The target is a PLD phosphodiesterase domain-containing protein from unclassified Candidatus Saccharibacteria.

Target sequence: MFSLTPSLLYDQTTFYNAFLHDLRIGKTLVIIESPFITKKRMDLLLPTLSKLRSKGVRVIVNTKPFSEHDLSYQSQAMWAVKAMQDLGIGVLMTGGHHRKLAIVDDDILWEGSLNILSQNDSCELMRRIKSDVAVTEMLRFTGIKKWC

Starting minibinder sequence: QKPTEEEEKKFSRVMVKTYDLMVKLKQEGKPVSPADWNAFWDLAKKFHEGKYSPEEDLKKLEKLKKELEEELKKLQ

Co-folded model of the target and the binder:
Amino acid sequence: MFSLTPSLLYDQTTFYNAFLHDLRIGKTLVIIESPFITKKRMDLLLPTLSKLRSKGVRVIVNTKPFSEHDLSYQSQAMWAVKAMQDLGIGVLMTGGHHRKLAIVDDDILWEGSLNILSQNDSCELMRRIKSDVAVTEMLRFTGIKKWC
Amino acid sequence: QKPTEEEEKKFSRVMVKTYDLMVKLKQEGKPVSPADWNAFWDLAKKFHEGKYSPEEDLKKLEKLKKELEEELKKLQ
Repeated sequence: MFSLTPSLLYDQTTFYNAFLHDLRIGKTLVIIESPFITKKRMDLLLPTLSKLRSKGVRVIVNTKPFSEHDLSYQSQAMWAVKAMQDLGIGVLMTGGHHRKLAIVDDDILWEGSLNILSQNDSCELMRRIKSDVAVTEMLRFTGIKKWC
Repeated sequence: QKPTEEEEKKFSRVMVKTYDLMVKLKQEGKPVSPADWNAFWDLAKKFHEGKYSPEEDLKKLEKLKKELEEELKKLQ
């Protein structure tokens, strides 16, 4: 994937504001893959995800099975999954999954090192790519399109 | 009054196993009843809030797990 397609880099201090902006303007589809989930990050994101669901936007979240979450955070993961399911969010739990990505509609791709639903204070990067080709490729690569 | 670290680990392990059974039953075409899902999620809420009884609520959870294991055996 070499690029004539512009992309922008974000770090742990700039990512969430930019990501929330993209989520708020989402119209059809939001996909989030994050290996782990914490209450702190879900508290940040759930209000926006709830608004997306009230507008009829499809929302899909993929995380690890509970057995693969850190033991001390398994209760938070269970709470978060219930909260998302109550909103009508499709929750997948793929064994061995460790990807950090998000897709908004058909042309915004976020990818990088940042655990979207659990990042605390680590130094991370995320790349934002506005490209329907990149989104199509990622959906095929991950196989997640079949859940859409 | 708070559960010990060992009690919390045990409760979490049984919660995880119980959830996996419920998903497996759904995948095998035998959906878990709304009542069983509600019982599970009520225990998960208590667990998340740290307000569960390490003996009484664990007994409820293990009873649910056993019932689900028996249902799964009927499919195999």

All structures and outcomes described here are computational predictions, and none has been tested by experiment.

## Step 1: H48M

With H48M, in the binder's second helix, predicted binding is weaker. The original His48 rests against Lys39, Gln76 and Trp79 of the target, whereas the methionine variant cannot be placed on the target with confidence. A flat ring may suit the surface around Trp79 better than a flexible chain does. The starting sequence remains the working design.

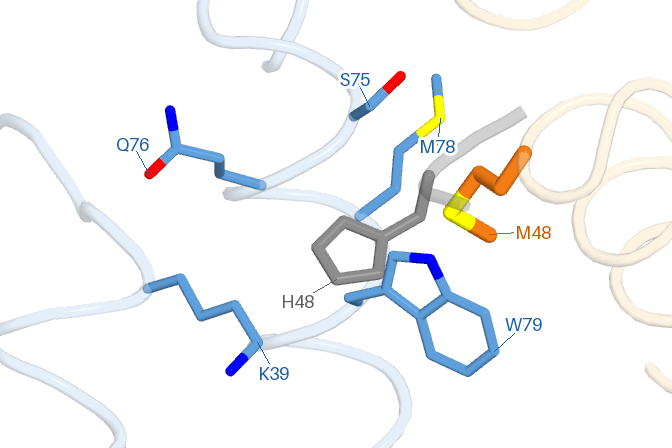
H48M, with the old side chain in gray, the new one in orange, and target residues Lys39, Ser75, Gln76, Met78 and Trp79 in blue. Here and below, any dashes link polar atoms that lie close in one sampled model; a bond that most other predictions lack is treated as absent in the text.

## Step 2: V23Q+F40W

V23Q+F40W changes one residue in each of the first two helices, and predicted affinity rises. Binder position 23 makes no lasting contact as valine or glutamine. Phe40 makes none either, but the larger Trp40 reaches the target's Met78, which also gains a contact with binder Ala44 and loses one with binder Val16. Added hydrophobic packing by the indole is the likelier cause, although the substitutions are not tested separately. Both enter the working design.

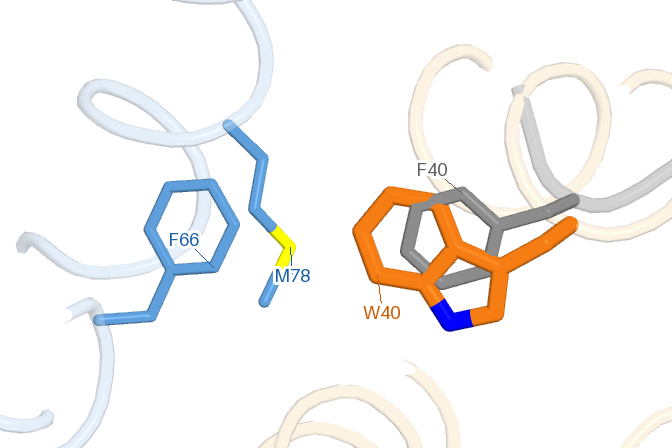
F40W beside target residues Phe66 and Met78.

## Step 3: F47I+H48Q

Under F47I+H48Q, the modelled interaction gets much weaker. In the working design's second helix, Phe47 lies against target Ser75, and His48 against target Lys39, Gln76 and Trp79. The variant has no reliable bound arrangement. Removing neighbouring rings may strip away too much packing surface, but the share of each substitution is unknown, and neither is kept.

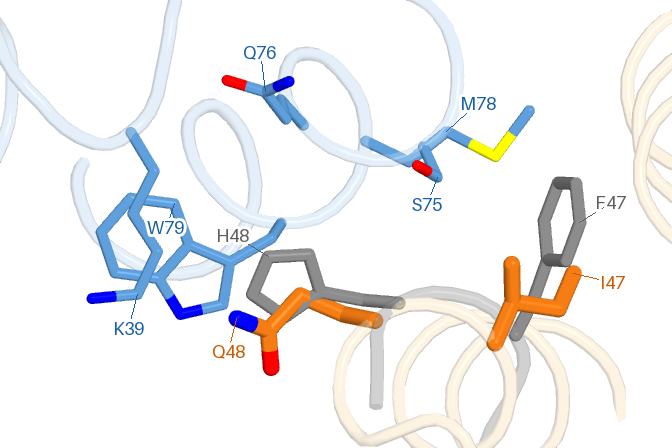
F47I+H48Q with target residues Lys39, Ser75, Gln76, Met78 and Trp79.

## Step 4: V16L

The first-helix substitution V16L is predicted to be very harmful. Val16 fits against Phe66 and Ser67 of the target, and with leucine no convincing complex forms. Both side chains are hydrophobic, so the difficulty is probably steric: leucine extends farther from the backbone and may hold the helix away from the target. Valine stays.

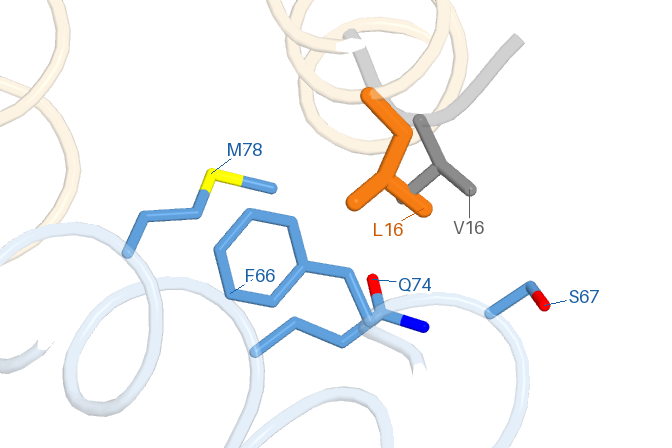
V16L among target residues Phe66, Ser67, Gln74 and Met78.

## Step 5: W41Y

Predicted affinity falls sharply with W41Y. Trp41, in the second helix, lies against the target's Lys82, while the tyrosine variant finds no dependable position. Tyrosine is still aromatic, which suggests that the size or shape of the indole matters, perhaps as a broad face for the aliphatic part of the lysine. The working design keeps Trp41.

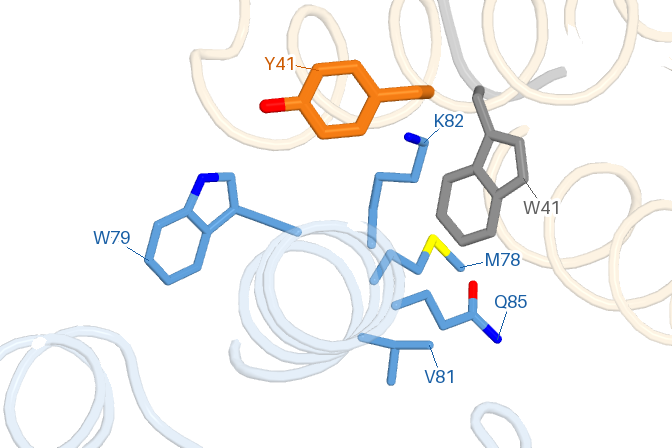
W41Y with target residues Met78, Trp79, Val81, Lys82 and Gln85.

## Step 6: M15N+W41N

For M15N+W41N, predicted binding is far weaker. Met15 in the first helix ordinarily touches target Met78, and Trp41 touches target Lys82; after the change, the binder's placement is uncertain. Short, polar asparagines are unlikely to replace either nonpolar surface. Given step 5, the loss of tryptophan could be sufficient, so the result says little about position 15. The pair is discarded.

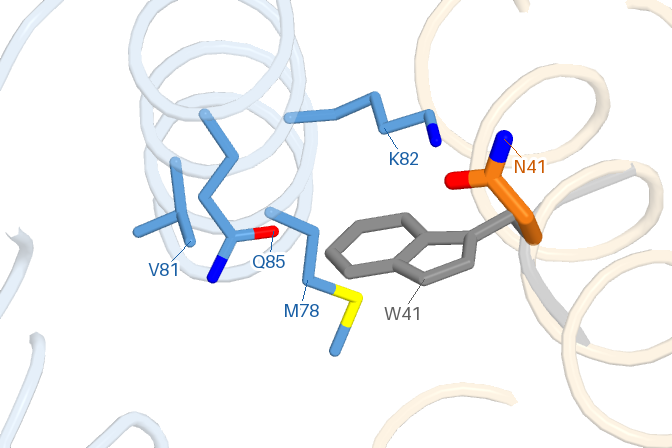
W41N, with the variant laid onto the earlier design's pose, near target residues Met78, Val81, Lys82 and Gln85.

## Step 7: S12E+V16I

S12E+V16I, both in the first helix, makes the modelled interaction much weaker. Ser12 forms a hydrogen bond to target Gln74, and Val16 meets target Phe66 and Ser67, but no contacts can be trusted in the variant. Glutamate may be too long to reproduce the serine's bond, and isoleucine may crowd the valine's site despite sharing its branching. Either could be responsible, and neither is carried forward.

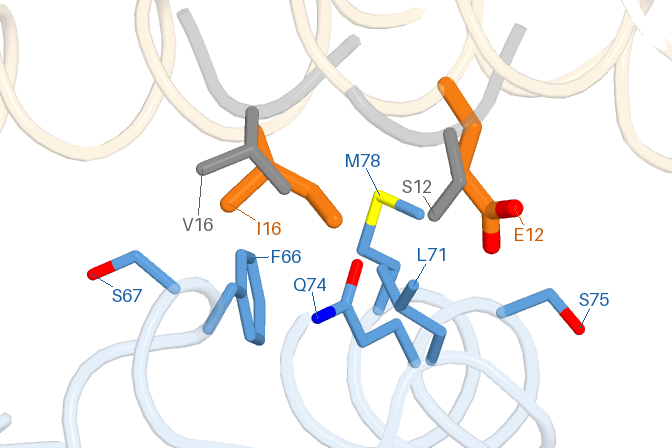
S12E+V16I with target residues Phe66, Ser67, Leu71, Gln74, Ser75 and Met78.

## Step 8: V16F+H48F

With V16F+H48F, predicted affinity falls steeply. The pair alters both the contact of binder Val16 with target Phe66 and Ser67 and that of binder His48 with target Lys39, Gln76 and Trp79, and no well-defined complex results. Crowding at position 16 would agree with step 4, though this step alone cannot separate the two effects. The working design is unchanged.

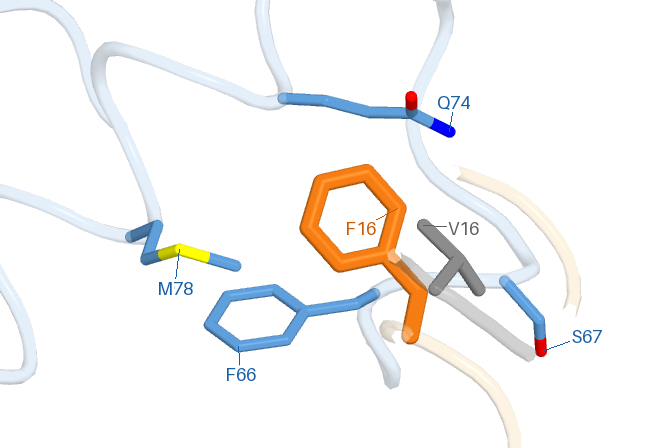
V16F beside target residues Phe66, Ser67, Gln74 and Met78.

## Step 9: H48F

When H48F is made alone, predicted binding is stronger. Phe48 keeps the histidine's contacts with target Lys39, Gln76 and Trp79 and also reaches Ser75. A slightly larger, less polar ring plausibly covers this patch more fully while preserving the flat shape that methionine lacks. The result also points to V16F as the damaging substitution in step 8. Phe48 joins the working design.

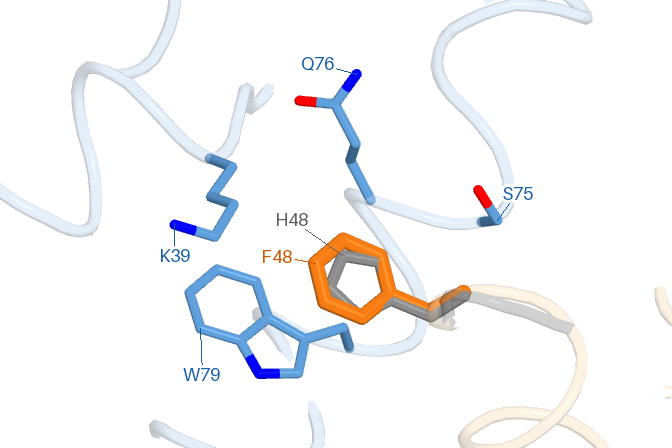
H48F with target residues Lys39, Ser75, Gln76 and Trp79.

## Step 10: K9Q+Y19R

The first-helix pair K9Q+Y19R is predicted to be severely harmful. Lys9 lies against target Leu71, and Tyr19 against target Phe66 and Met93; the variant has no credible binding position. Replacing an aromatic ring with a charged group beside these nonpolar residues is a plausible cause, although shortening the side chain at position 9 may contribute. Both original residues are retained.

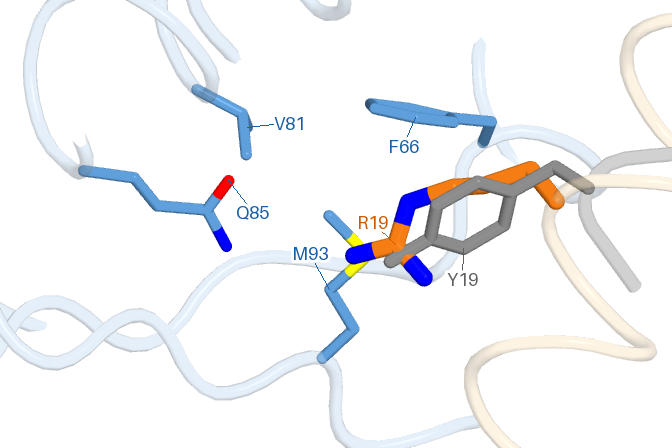
Y19R near target residues Phe66, Val81, Gln85 and Met93.

## Step 11: F47L+Y52F

The modelled interaction gets stronger with F47L+Y52F. In the current working design Phe47 touches target Ser75 and Met78, and Leu47 retains only Ser75. Binder position 52, in a loop, has no persistent contact with either side chain. The contacts therefore do not explain the gain, and neither substitution can be credited alone, but position 47 evidently does not require a ring. Both are adopted.

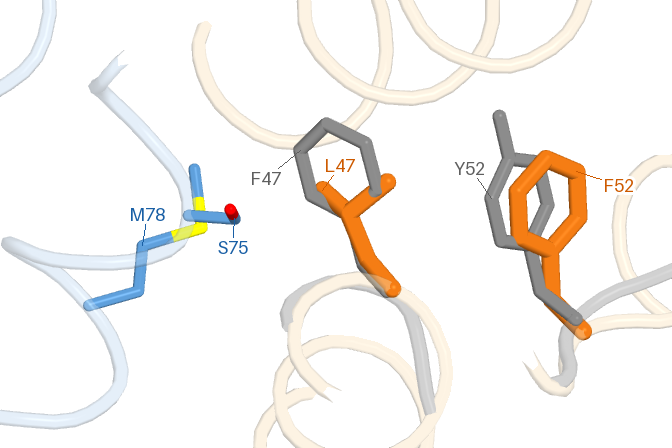
F47L+Y52F with target residues Ser75 and Met78.

## Step 12: A39L

A39L leaves predicted affinity essentially unchanged. Although this second-helix position adjoins the binder's Trp40, neither alanine nor leucine engages the target consistently, so the added hydrophobic surface appears to have no partner. The working design keeps Ala39.

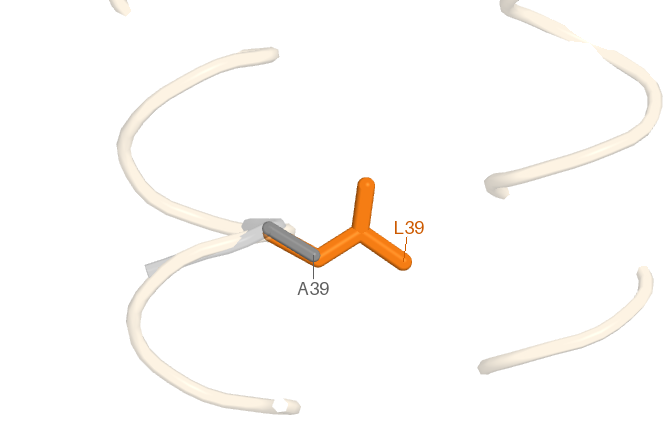
A39L, with no target residue close enough to be drawn.

## Step 13: M15Q

With M15Q, predicted binding is weaker. Gln15 still touches the target's Met78, as Met15 does, so the difference seems to lie in the chemistry of the contact. Glutamine is similar in length to methionine, but its polar amide is probably a poorer partner for a nonpolar thioether. Met15 is kept.

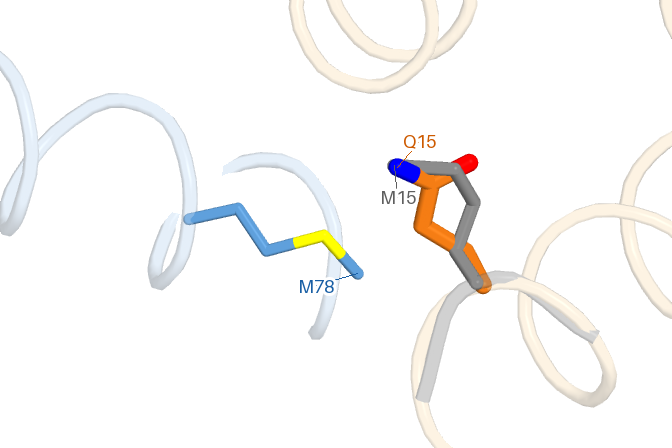
M15Q beside target residue Met78.

## Step 14: F48L

F48L causes a large fall in predicted affinity. Leu48 still meets target Ser75, Gln76 and Trp79, but loses the phenylalanine's contact with Lys39. Together with the methionine result, this suggests that hydrophobicity alone is insufficient here, and that a flat ring, as in histidine or phenylalanine, spans the patch better. Phe48 remains.

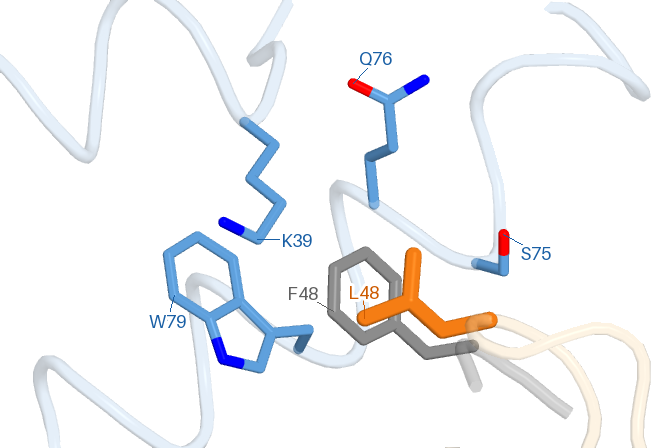
F48L among target residues Lys39, Ser75, Gln76 and Trp79.

## Step 15: K9Y+S12H

After K9Y+S12H, the modelled interaction is far weaker. Tyr9 preserves the lysine's contact with target Leu71, while His12 touches target Gln74 without the hydrogen bond that serine makes. Losing this bond and adding bulk in its place is a reasonable explanation, though an effect of the tyrosine cannot be excluded. The pair is set aside.

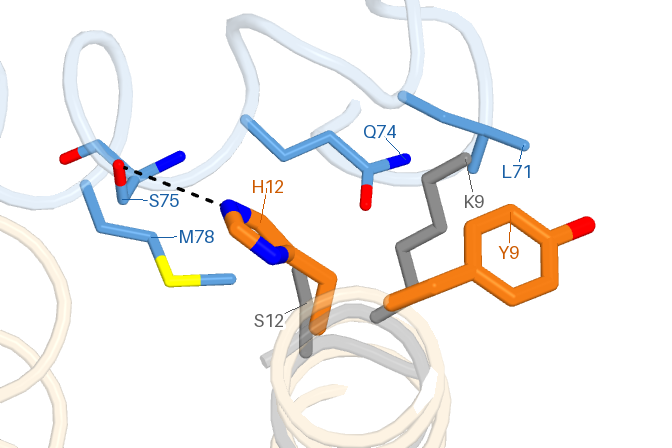
K9Y+S12H with target residues Leu71, Gln74, Ser75 and Met78.

## Step 16: W41I

W41I is predicted to be highly harmful. At this stage Trp41 spans target Met78, Val81 and Lys82, and the isoleucine variant cannot be positioned reliably. A compact, branched side chain presumably cannot cover the area that the indole does, in agreement with the earlier replacements at this position. Tryptophan is retained.

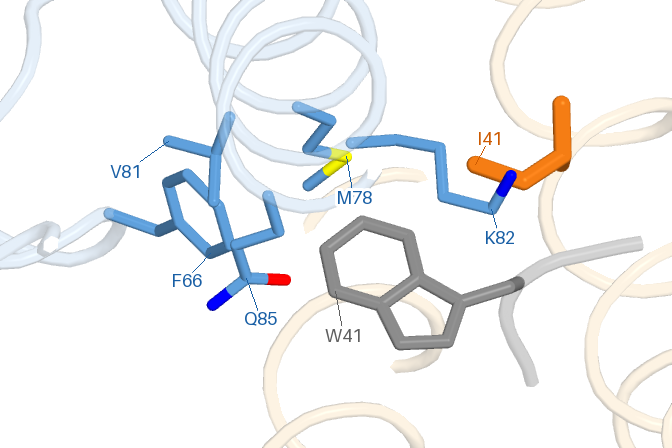
W41I near target residues Phe66, Met78, Val81, Lys82 and Gln85.

## Step 17: K24E

The charge reversal K24E is predicted to be harmless, with no clear benefit. Neither lysine nor glutamate at this first-helix position makes a sustained contact with the target, which probably explains why the charge matters little. The working design keeps Lys24.

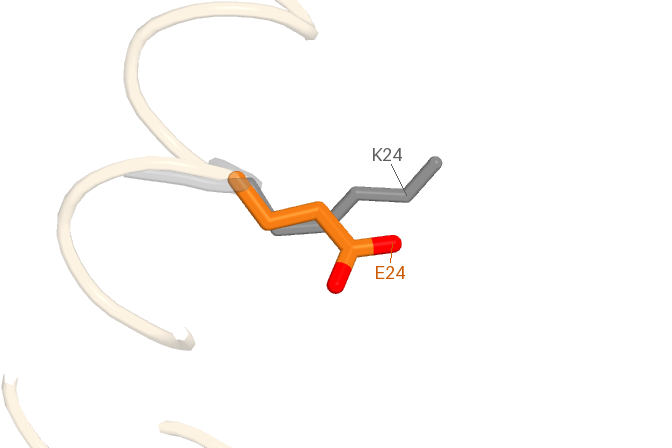
K24E, with no target residue near enough to be shown.

## The final design and the target's preferences

The best design overall is the one reached in step 11, which carries V23Q+F40W+F47L+H48F+Y52F. Its predicted binding is far stronger than that of the starting design, and its interface is modelled with confidence.

Final sequence: QKPTEEEEKKFSRVMVKTYDLMQKLKQEGKPVSPADWNAWWDLAKKLFEGKFSPEEDLKKLEKLKKELEEELKKLQ

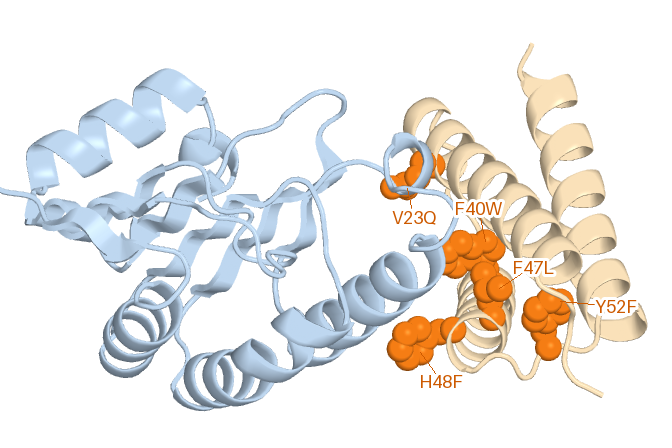
The whole final complex, with the target in pale blue, the binder in pale orange and the side chains that differ from the start as orange spheres.

The predictions favor a binder whose two helices present a closely fitted, largely nonpolar surface around the target's Met78 and Phe66. On the first helix, they favor methionine over polar glutamine at position 15, against target Met78, and a compact valine at position 16, against target Phe66, Ser67 and Gln74. Every variant that enlarges position 16 has much weaker predicted binding. Binder Ser12, hydrogen-bonded to target Gln74, is also worth preserving, as are Tyr19 against target Phe66 and Met93 and Lys9 against target Leu71, although the evidence for these comes only from paired substitutions.

On the second helix, the predictions favor tryptophan at position 41, across target Met78, Val81 and Lys82, and an aromatic ring at position 48, where phenylalanine is the best of those tried against target Lys39, Ser75, Gln76 and Trp79. Binder Trp40 adds packing against target Phe66 and Met78, and Leu47 suffices against target Ser75, though each is introduced with a second substitution that may share the credit. Binder Ala44 also touches target Met78 but is never varied.

The changes to avoid, on these predictions, are added bulk at position 16, a polar residue at 15, a smaller side chain at 41 and a nonaromatic one at 48. The substitutions tried at binder positions 24 and 39, which lack steady contact with the target, make little difference to predicted affinity.